The target was an MBD domain-containing protein from Cinara cedri, possibly a single domain of it. Its site combined an N-terminal stretch with neighbouring loops and helices, and offered both nonpolar and basic side chains.

Target sequence: MQIRFPARNPERKSSSMVCPMDPKLNRPFDFGWKREVVHRTNGNAIDIYYRTPDKKKLRSKPEVCEYLKQRTRLKIENFMFKRKPLGLDDSKEICRNAY

Starting design, a 94-residue, four-helix minibinder: NNLDIIFQMNIDQVDSLMLDGINYIFEYIQEEEDLPPATRRRLQAILRQSMRLHRELIYIIENGEGSEEERRRRLRYFRRRLRRLLEELFAAIQ

Computed backbone of the complex, before any changes:
């Protein structure tokens, strides 16, 4: 894709090397959330969804933020929408094909 | 950035671009400590418009009514609105 979004803070590059998964990213699963890594049949695209404990499908950080306003146990930093697996087991993260 | 590429993207690519943009704007507002108040308000408006436009895309995908020609016209108009939003975003963060 030829459209690029400029880096927000170029001085934060030290976190880009091979790093362990941020433990904050595990916390939603203690509260019944699931993460879905969905491969689109049309090309190499990967979608990231979160499923709330009540089965709502959330596709972006603003949607999660809005959901979290009703509950305060989780923070937006607990969620990652980068288009890649976290590498977690199926009780937490499901890798599947779209349709 | 060549924003005219939007008119060559398939619907899945457009959807992915919009979600990437929405997450980018959200993170930009959250993480920029020295953001001028006018710029913050401008970005918040762009974010709201982007989320509304994304809901329209979801509706178009789920409700494929009308002729093929009518659908092409709706999607072309949709792509023009998306291009305008991205132009506004890039102008706001220059």
């Amino acid at each position: 894709m030829q459209i690029r979004f400029p880096a927000r803070n170029p001085e934060r590059k030290s976190s880009s090397m091979v790093c362990p998964m941020d433990p904050k990213l595990n916390r939603p699963f203690d509260f019944g959330w699931k993460r879905e890594v969905v491969h689109r049949t049309n090309g190499n695209a990967i979608d990231i969804y979160y499923r709330t404990p009540d089965k709502k499908k959330l596709r972006s950080k603003p949607e999660v933020c809005e959901y979290l306003k009703q509950r305060t146990r989780l923070k937006i930093e607990n969620f990652m929408f980068k288009r890649k697996p976290l590498g977690l087991d199926d009780s937490k993260e499901i890798c599947r094909n779209a349709y | 950035n060549n924003l005219d590429i939007i008119f060559q993207m398939n619907i899945d690519q457009v959807d992915s671009l919009m979600l990437d943009g929405i997450n980018y704007i959200f993170e930009y507002i959250q993480e920029e400590e020295d953001l001028p108040p006018a710029t913050r308000r401008r970005l918040q408006a762009i974010l709201r418009q982007s989320m509304r436009l994304h809901r329209e895309l979801i509706y178009i995908i789920e409700n494929g009514e009308g002729s093929e020609e009518e659908r092409r016209r709706r999607l072309r108009y949709f792509r023009r609105r998306l291009r305008r939003l991205l132009e506004e975003l890039f102008a706001a963060i220059q």

All structures here were computed, and the effects on binding, however reasonable, are predictions rather than measurements. Every swap was in the binder, and each mutant was built on and compared with the running best, initially the starting design.

The first mutant swapped L to F at position 86, which rested against target F5. Computed binding held level, and the swap was dropped. The ring also met F5, so either nonpolar side chain seemed to suit.

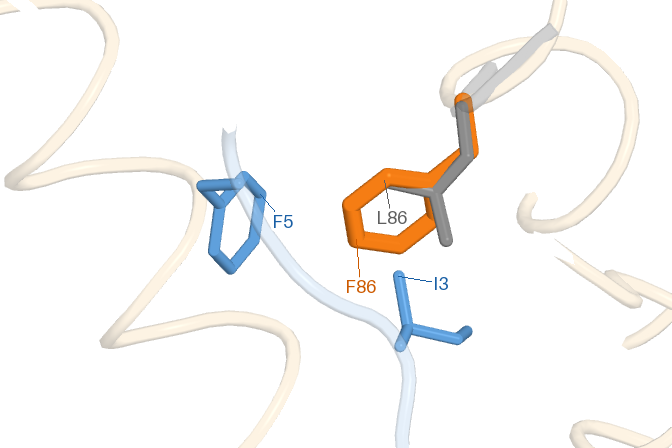
L to F at position 86 near target I3 and F5, with the old side chain gray, the new one orange and target residues blue. Only one of the repeated predictions is pictured each time, with dashes for its possible hydrogen bonds; the text counts only contacts that most of the models share.

Next came Y to K at position 28, where the tyrosine lay against target R8. The model saw no real difference, and Y28 stayed. Lysine only grazed R8, suggesting that this contact mattered little.

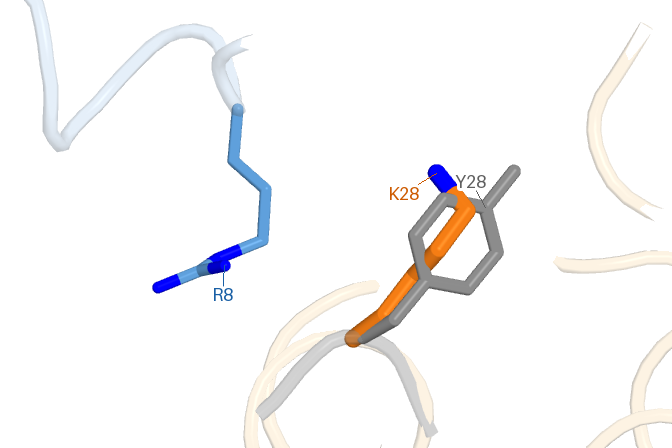
Y to K at position 28, with target R8.

One mutant combined Q to E at position 13, L to E at 17 and E to A at 27. Q13 had brushed target M1 and R40, L17 had pressed against I3 and F5, and E27 had salt bridges to R8 and K61. Computed binding went down, so all were discarded. No reliable pose emerged. A charge in the nonpolar patch and the lost salt bridges were both plausible causes.

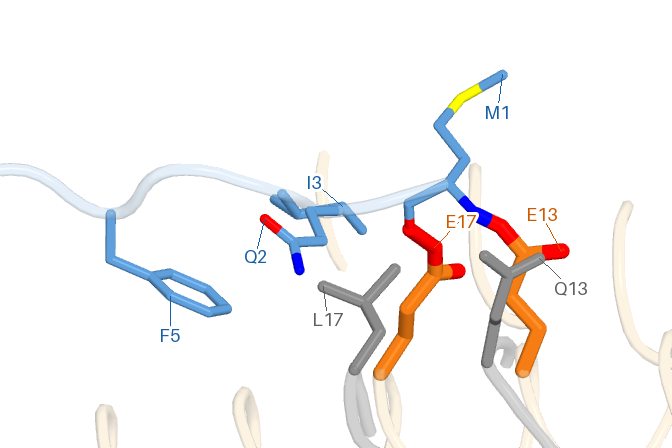
L to E at position 17 and Q to E at 13, with target M1, I3 and F5.

Another swapped I to Y at position 5, D to E at 15 and L to Y at 17. I5 had touched target I3, and L17 both I3 and F5. D15 had paired with target R40 and R59 while sitting near the like-charged D47. By the model, this mutant was far less likely to bind, and it was set aside. Its placement was uncertain, perhaps because the tyrosines crowded the patch around I3.

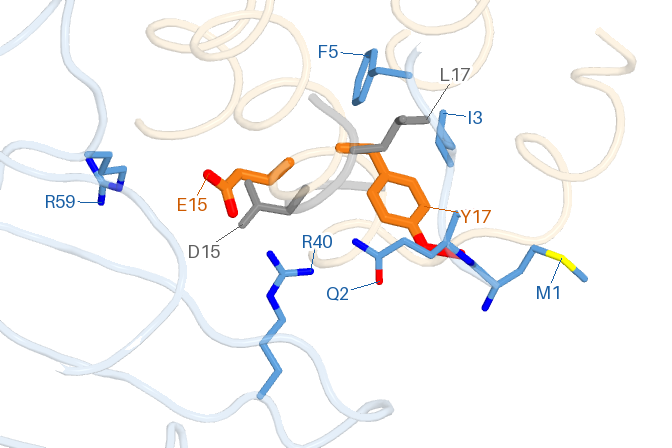
L to Y at position 17 and D to E at 15, with target I3, F5, R40 and R59.

D to E at position 20 came with N to W at 23 and M to E at 51. D20 had a salt bridge to target R83, N23 touched S60 and hydrogen-bonded to the K61 backbone, and M51 covered P62. Computed binding fell steeply, and none was kept. With no dependable pose, losing the backbone bond or putting a charge against proline remained only possible explanations.

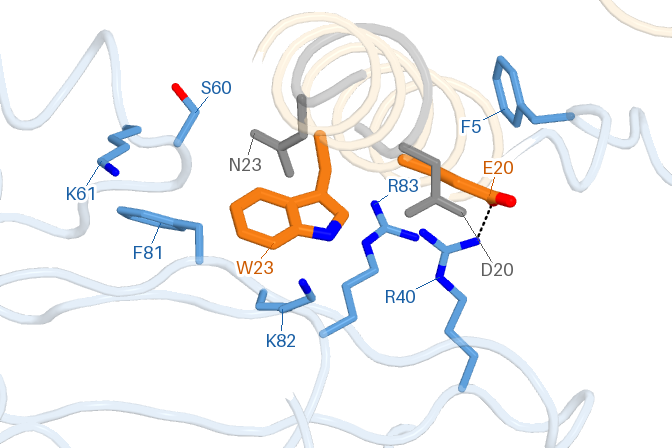
N to W at position 23 and D to E at 20, with target S60, K61 and R83.

E to D at position 27 shortened an acid that lay against target R8 and K61, forming salt bridges with both. Computed binding went up, making this the running best. Aspartate kept the same contacts, so they did not explain the gain, though a shorter chain may lose less freedom on binding.

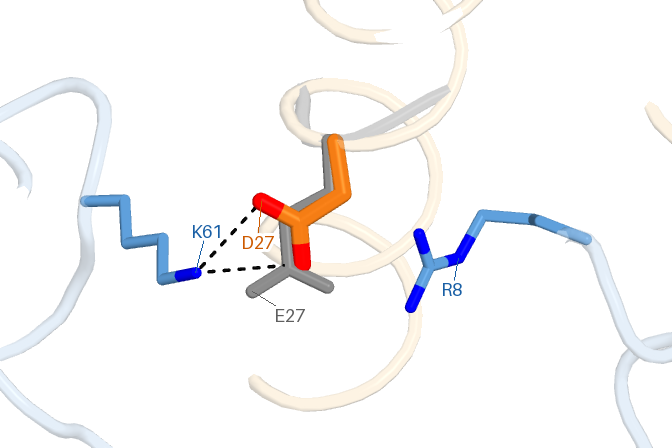
E to D at position 27, with target R8 and K61.

The next swaps were N to S at position 10, Y to L at 24 and Q to N at 30. N10 had skimmed target N42, and Q30 target I76. Y24 had contacted target F5, P6 and R8 and hydrogen-bonded to the P6 backbone. Computed binding hardly moved, and the running best stood. The pose shifted, S10 and N30 made no lasting contact, and L24 met target I3 and F5. New packing of binder I25 and Y28 on F5 may have offset the lost hydrogen bond.

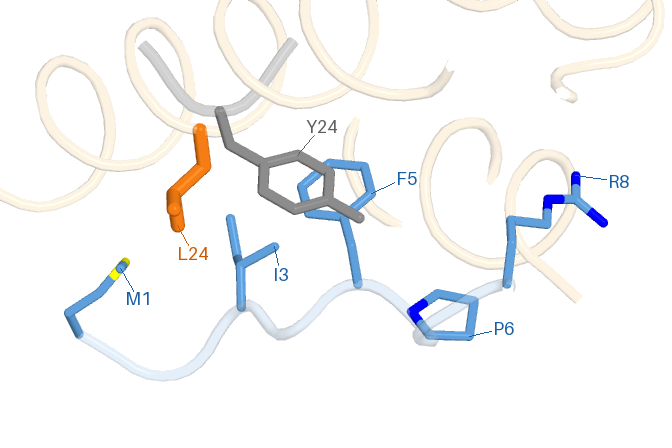
Y to L at position 24, with target I3, F5, P6 and R8.

S to A at position 16 altered a residue with a backbone hydrogen bond to target R83. The mutant was about as likely to bind, by the model, and was not adopted. That bond survived, so the hydroxyl appeared dispensable.

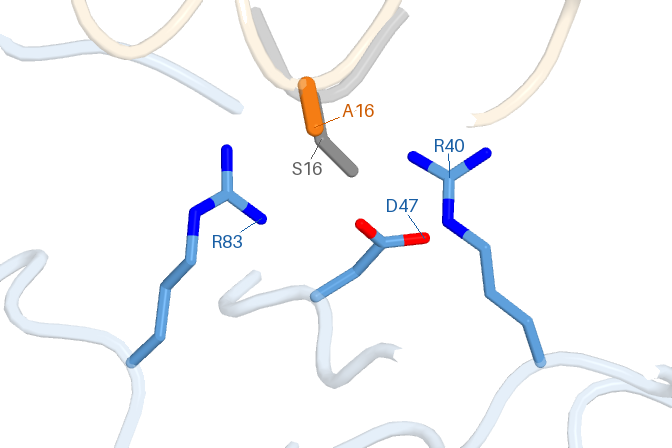
S to A at position 16, with target R40, D47 and R83.

D to Y at position 27 was paired with L to S at 86, replacing the partner of target R8 and K61 and a contact with F5. Computed binding dropped sharply, and both were rejected. The model found no convincing pose. Losing the acid, the nonpolar cover for F5, or both could have been responsible.

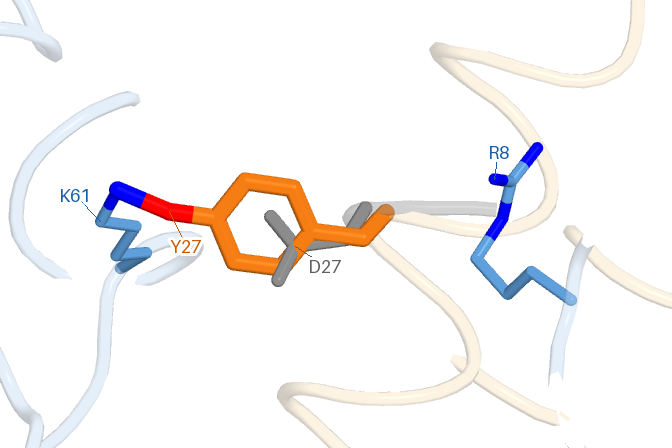
D to Y at position 27, with target R8 and K61.

E to R at position 87 reversed a charge that had no steady target contact. Computed binding was essentially unchanged, so E87 remained. Arginine found no partner either, which probably explained the indifference.

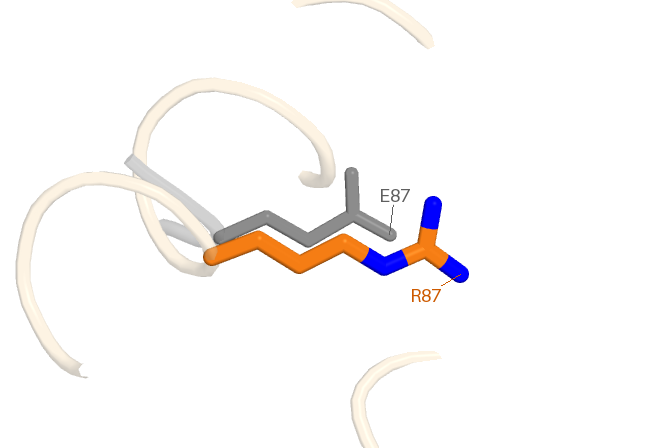
E to R at position 87, with no target residue near enough to draw.

Then came N to Q at position 1, S to T at 16 and I to V at 60. N1 had touched target I3 and hydrogen-bonded to the R4 backbone, S16 had its backbone bond to R83, and I60 had no stable target contact. The model rated this mutant more likely to bind, and it became the running best. Q1 kept the old contacts, V60 stayed clear, and T16 added packing on R83. Target R59 traded its salt bridge with binder D15 for one with E62, and also met binder I58. Threonine's methyl may have helped, but no swap was isolated.

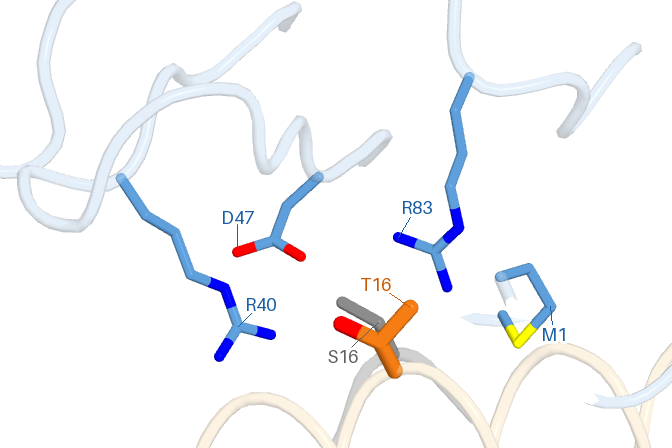
S to T at position 16, with target R40, D47 and R83.

L to F at position 19, N to L at 23 and L to N at 89 went in together. L19 had leaned on target R59 and L89 on F5, while N23 sat against S60 and K61, bonded to the K61 backbone. Computed binding went far down, and the mutant was abandoned. No pose could be trusted. Leucine, like tryptophan earlier, lacked asparagine's amide, though crowding at 19 or polarity at 89 could also have hurt.

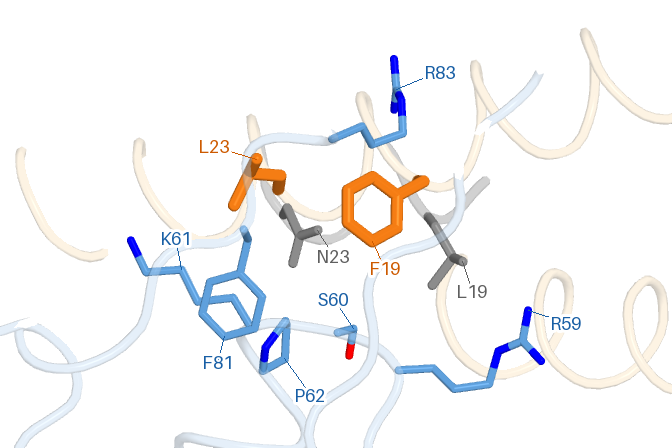
N to L at position 23 and L to F at 19, with target R59, S60 and K61.

T to Y at position 16 accompanied D to G at 27. T16 had rested on target R83, and D27 had touched R8 and formed a salt bridge with K61. This mutant was less likely to bind, by the model, and was dropped. Y16 spread onto target M1, R40 and A45, but binder D12 lost its salt bridge to R40, and G27 held no contact. The extra packing apparently did not repay those losses, and glycine may have loosened the helix.

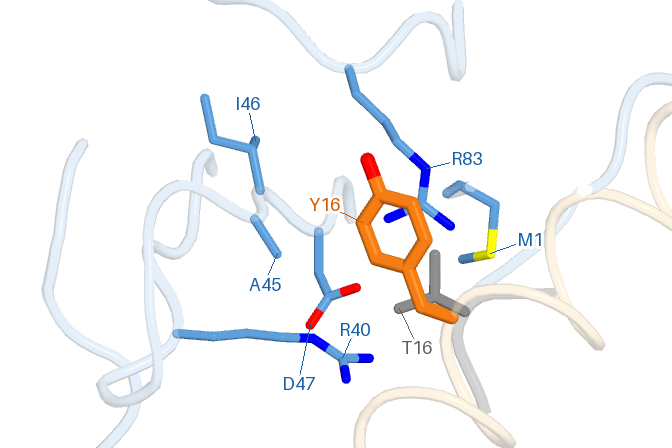
T to Y at position 16, with target M1, R40, A45 and R83.

Another mutant carried D to E at position 12, T to E at 16 and F to Y at 26. D12 had a salt bridge and backbone hydrogen bond to target R40, T16 met R83, and F26 nestled among K61, P62, C65 and I76. Down went computed binding, leaving the running best in place. Most contacts persisted, but E12 lacked the salt bridge. That loss, or a hydroxyl in the largely nonpolar pocket at 26, may have contributed.

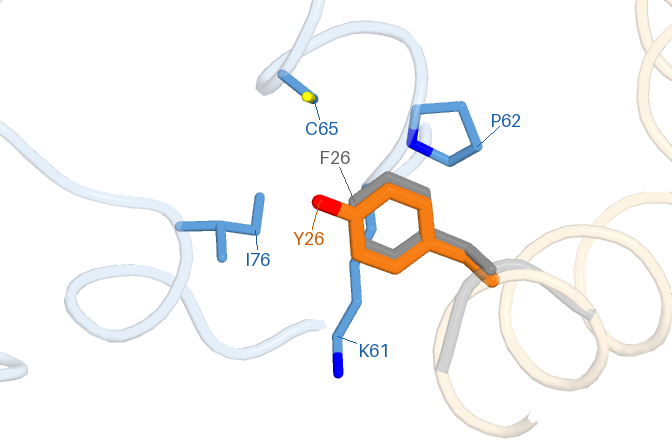
F to Y at position 26, with target K61, P62, C65 and I76.

Q to R at position 30 came with G to M at 66. Q30 had only just reached target I76, and G66, in a loop, had no steady target contact. Computed binding rose, and both swaps entered the running best. R30 lay along I76 and formed a salt bridge with target E77, while binder E32 paired with R8. M66 stayed off the target, making arginine the likelier, though unproven, cause.

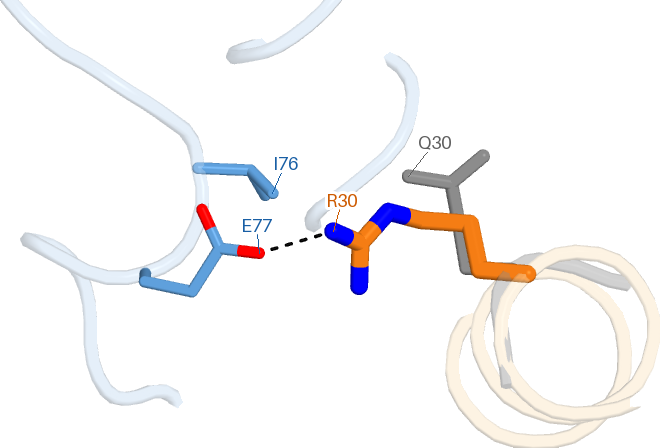
Q to R at position 30, with target I76 and E77.

Next were D to L at position 12, D to L at 20 and Y to K at 24. D12 had engaged target R40 and N42, D20 had touched F5 and paired with R83, and Y24 had met F5 and P6. Computed binding stayed about the same, and the swaps were not retained. In a shifted pose, L12 rested on R40, L20 on R83 and K24 on F5, while T16 hydrogen-bonded to target D47. These contacts may have compensated for the lost salt bridges.

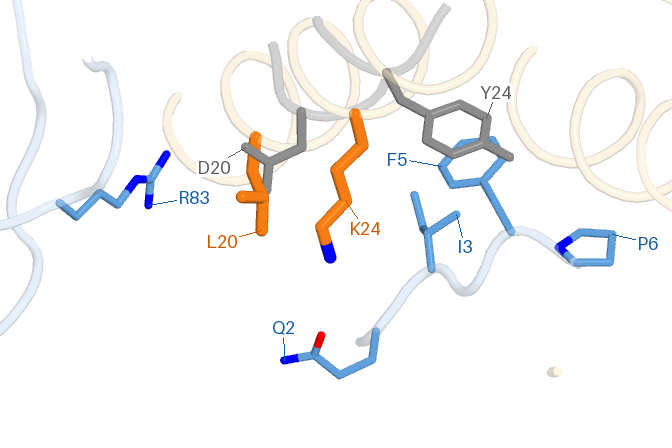
Y to K at position 24 and D to L at 20, with target F5, P6 and R83.

I to Q at position 5, D to Y at 12 and N to W at 23 followed. I5 had contacted target M1 and I3, D12 had held R40 and N42, and N23 had its bond to the K61 backbone. The model judged the mutant much less likely to bind, and it went no further. Again the pose was unresolved, consistent with a need for N23, although that position was never changed alone.

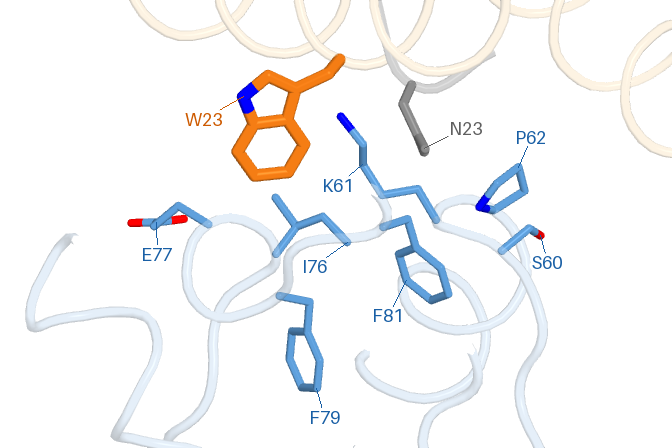
N to W at position 23, with target S60, K61 and P62.

D to T at position 15 was combined with L to V at 19 and R to K at 55. D15 had a salt bridge to target R40, L19 lay on R59, and R55 had no lasting target contact. Computed binding went up, and this became the running best. T15 only brushed R40, V19 grazed R59 and R83, and K55 stayed clear. These lighter contacts did not explain the gain, though removing an acid near target D47 might have eased repulsion.

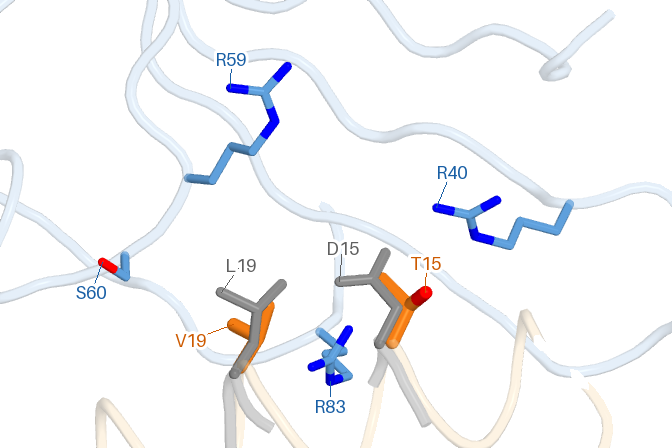
L to V at position 19 and D to T at 15, with target R40, R59 and R83.

That mutant was the overall best, with a confidently modelled interface and computed binding far above the starting design's.

Final sequence: QNLDIIFQMNIDQVTTLMVDGINYIFDYIREEEDLPPATRRRLQAILRQSMRLHKELIYVIENGEMSEEERRRRLRYFRRRLRRLLEELFAAIQ

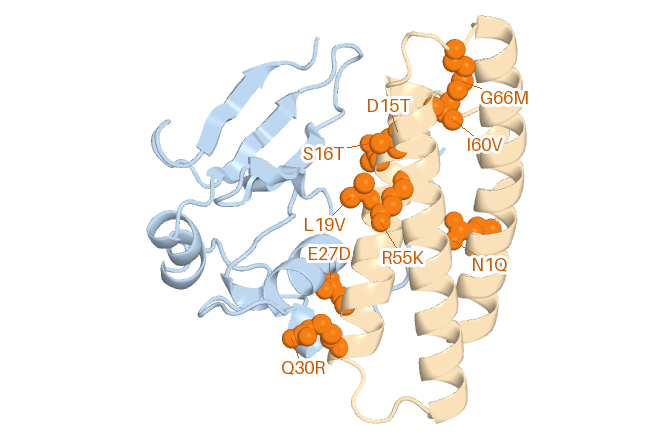
The final complex, with the target pale blue, the binder pale orange and side chains that differ from the start as orange spheres.

For this target, the predictions favored nonpolar cover over target I3, F5 and P6, supplied by binder L17, L86, L89 and F90 along with the first helix. They also favored F26 and M51 around target P62, and an asparagine at 23 reaching the K61 backbone. The preferred charges were a short acid at 27 for target K61 and, less certainly, arginine at 30 for I76 and E77. Binder D12, D20 and E62 paired with target R40, R83 and R59, though the first two were replaceable in a shifted pose. Compact side chains suited positions 15, 16 and 19, while 24, 28 and 87 tolerated change.

The predictions disfavored mutants that replaced N23, removed the acid at 27, enlarged 16 or 19 substantially, or put polar groups at 5, 17, 26, 51, 86 or 89. Each of those warnings came from combined swaps, so none fixed the blame on one residue.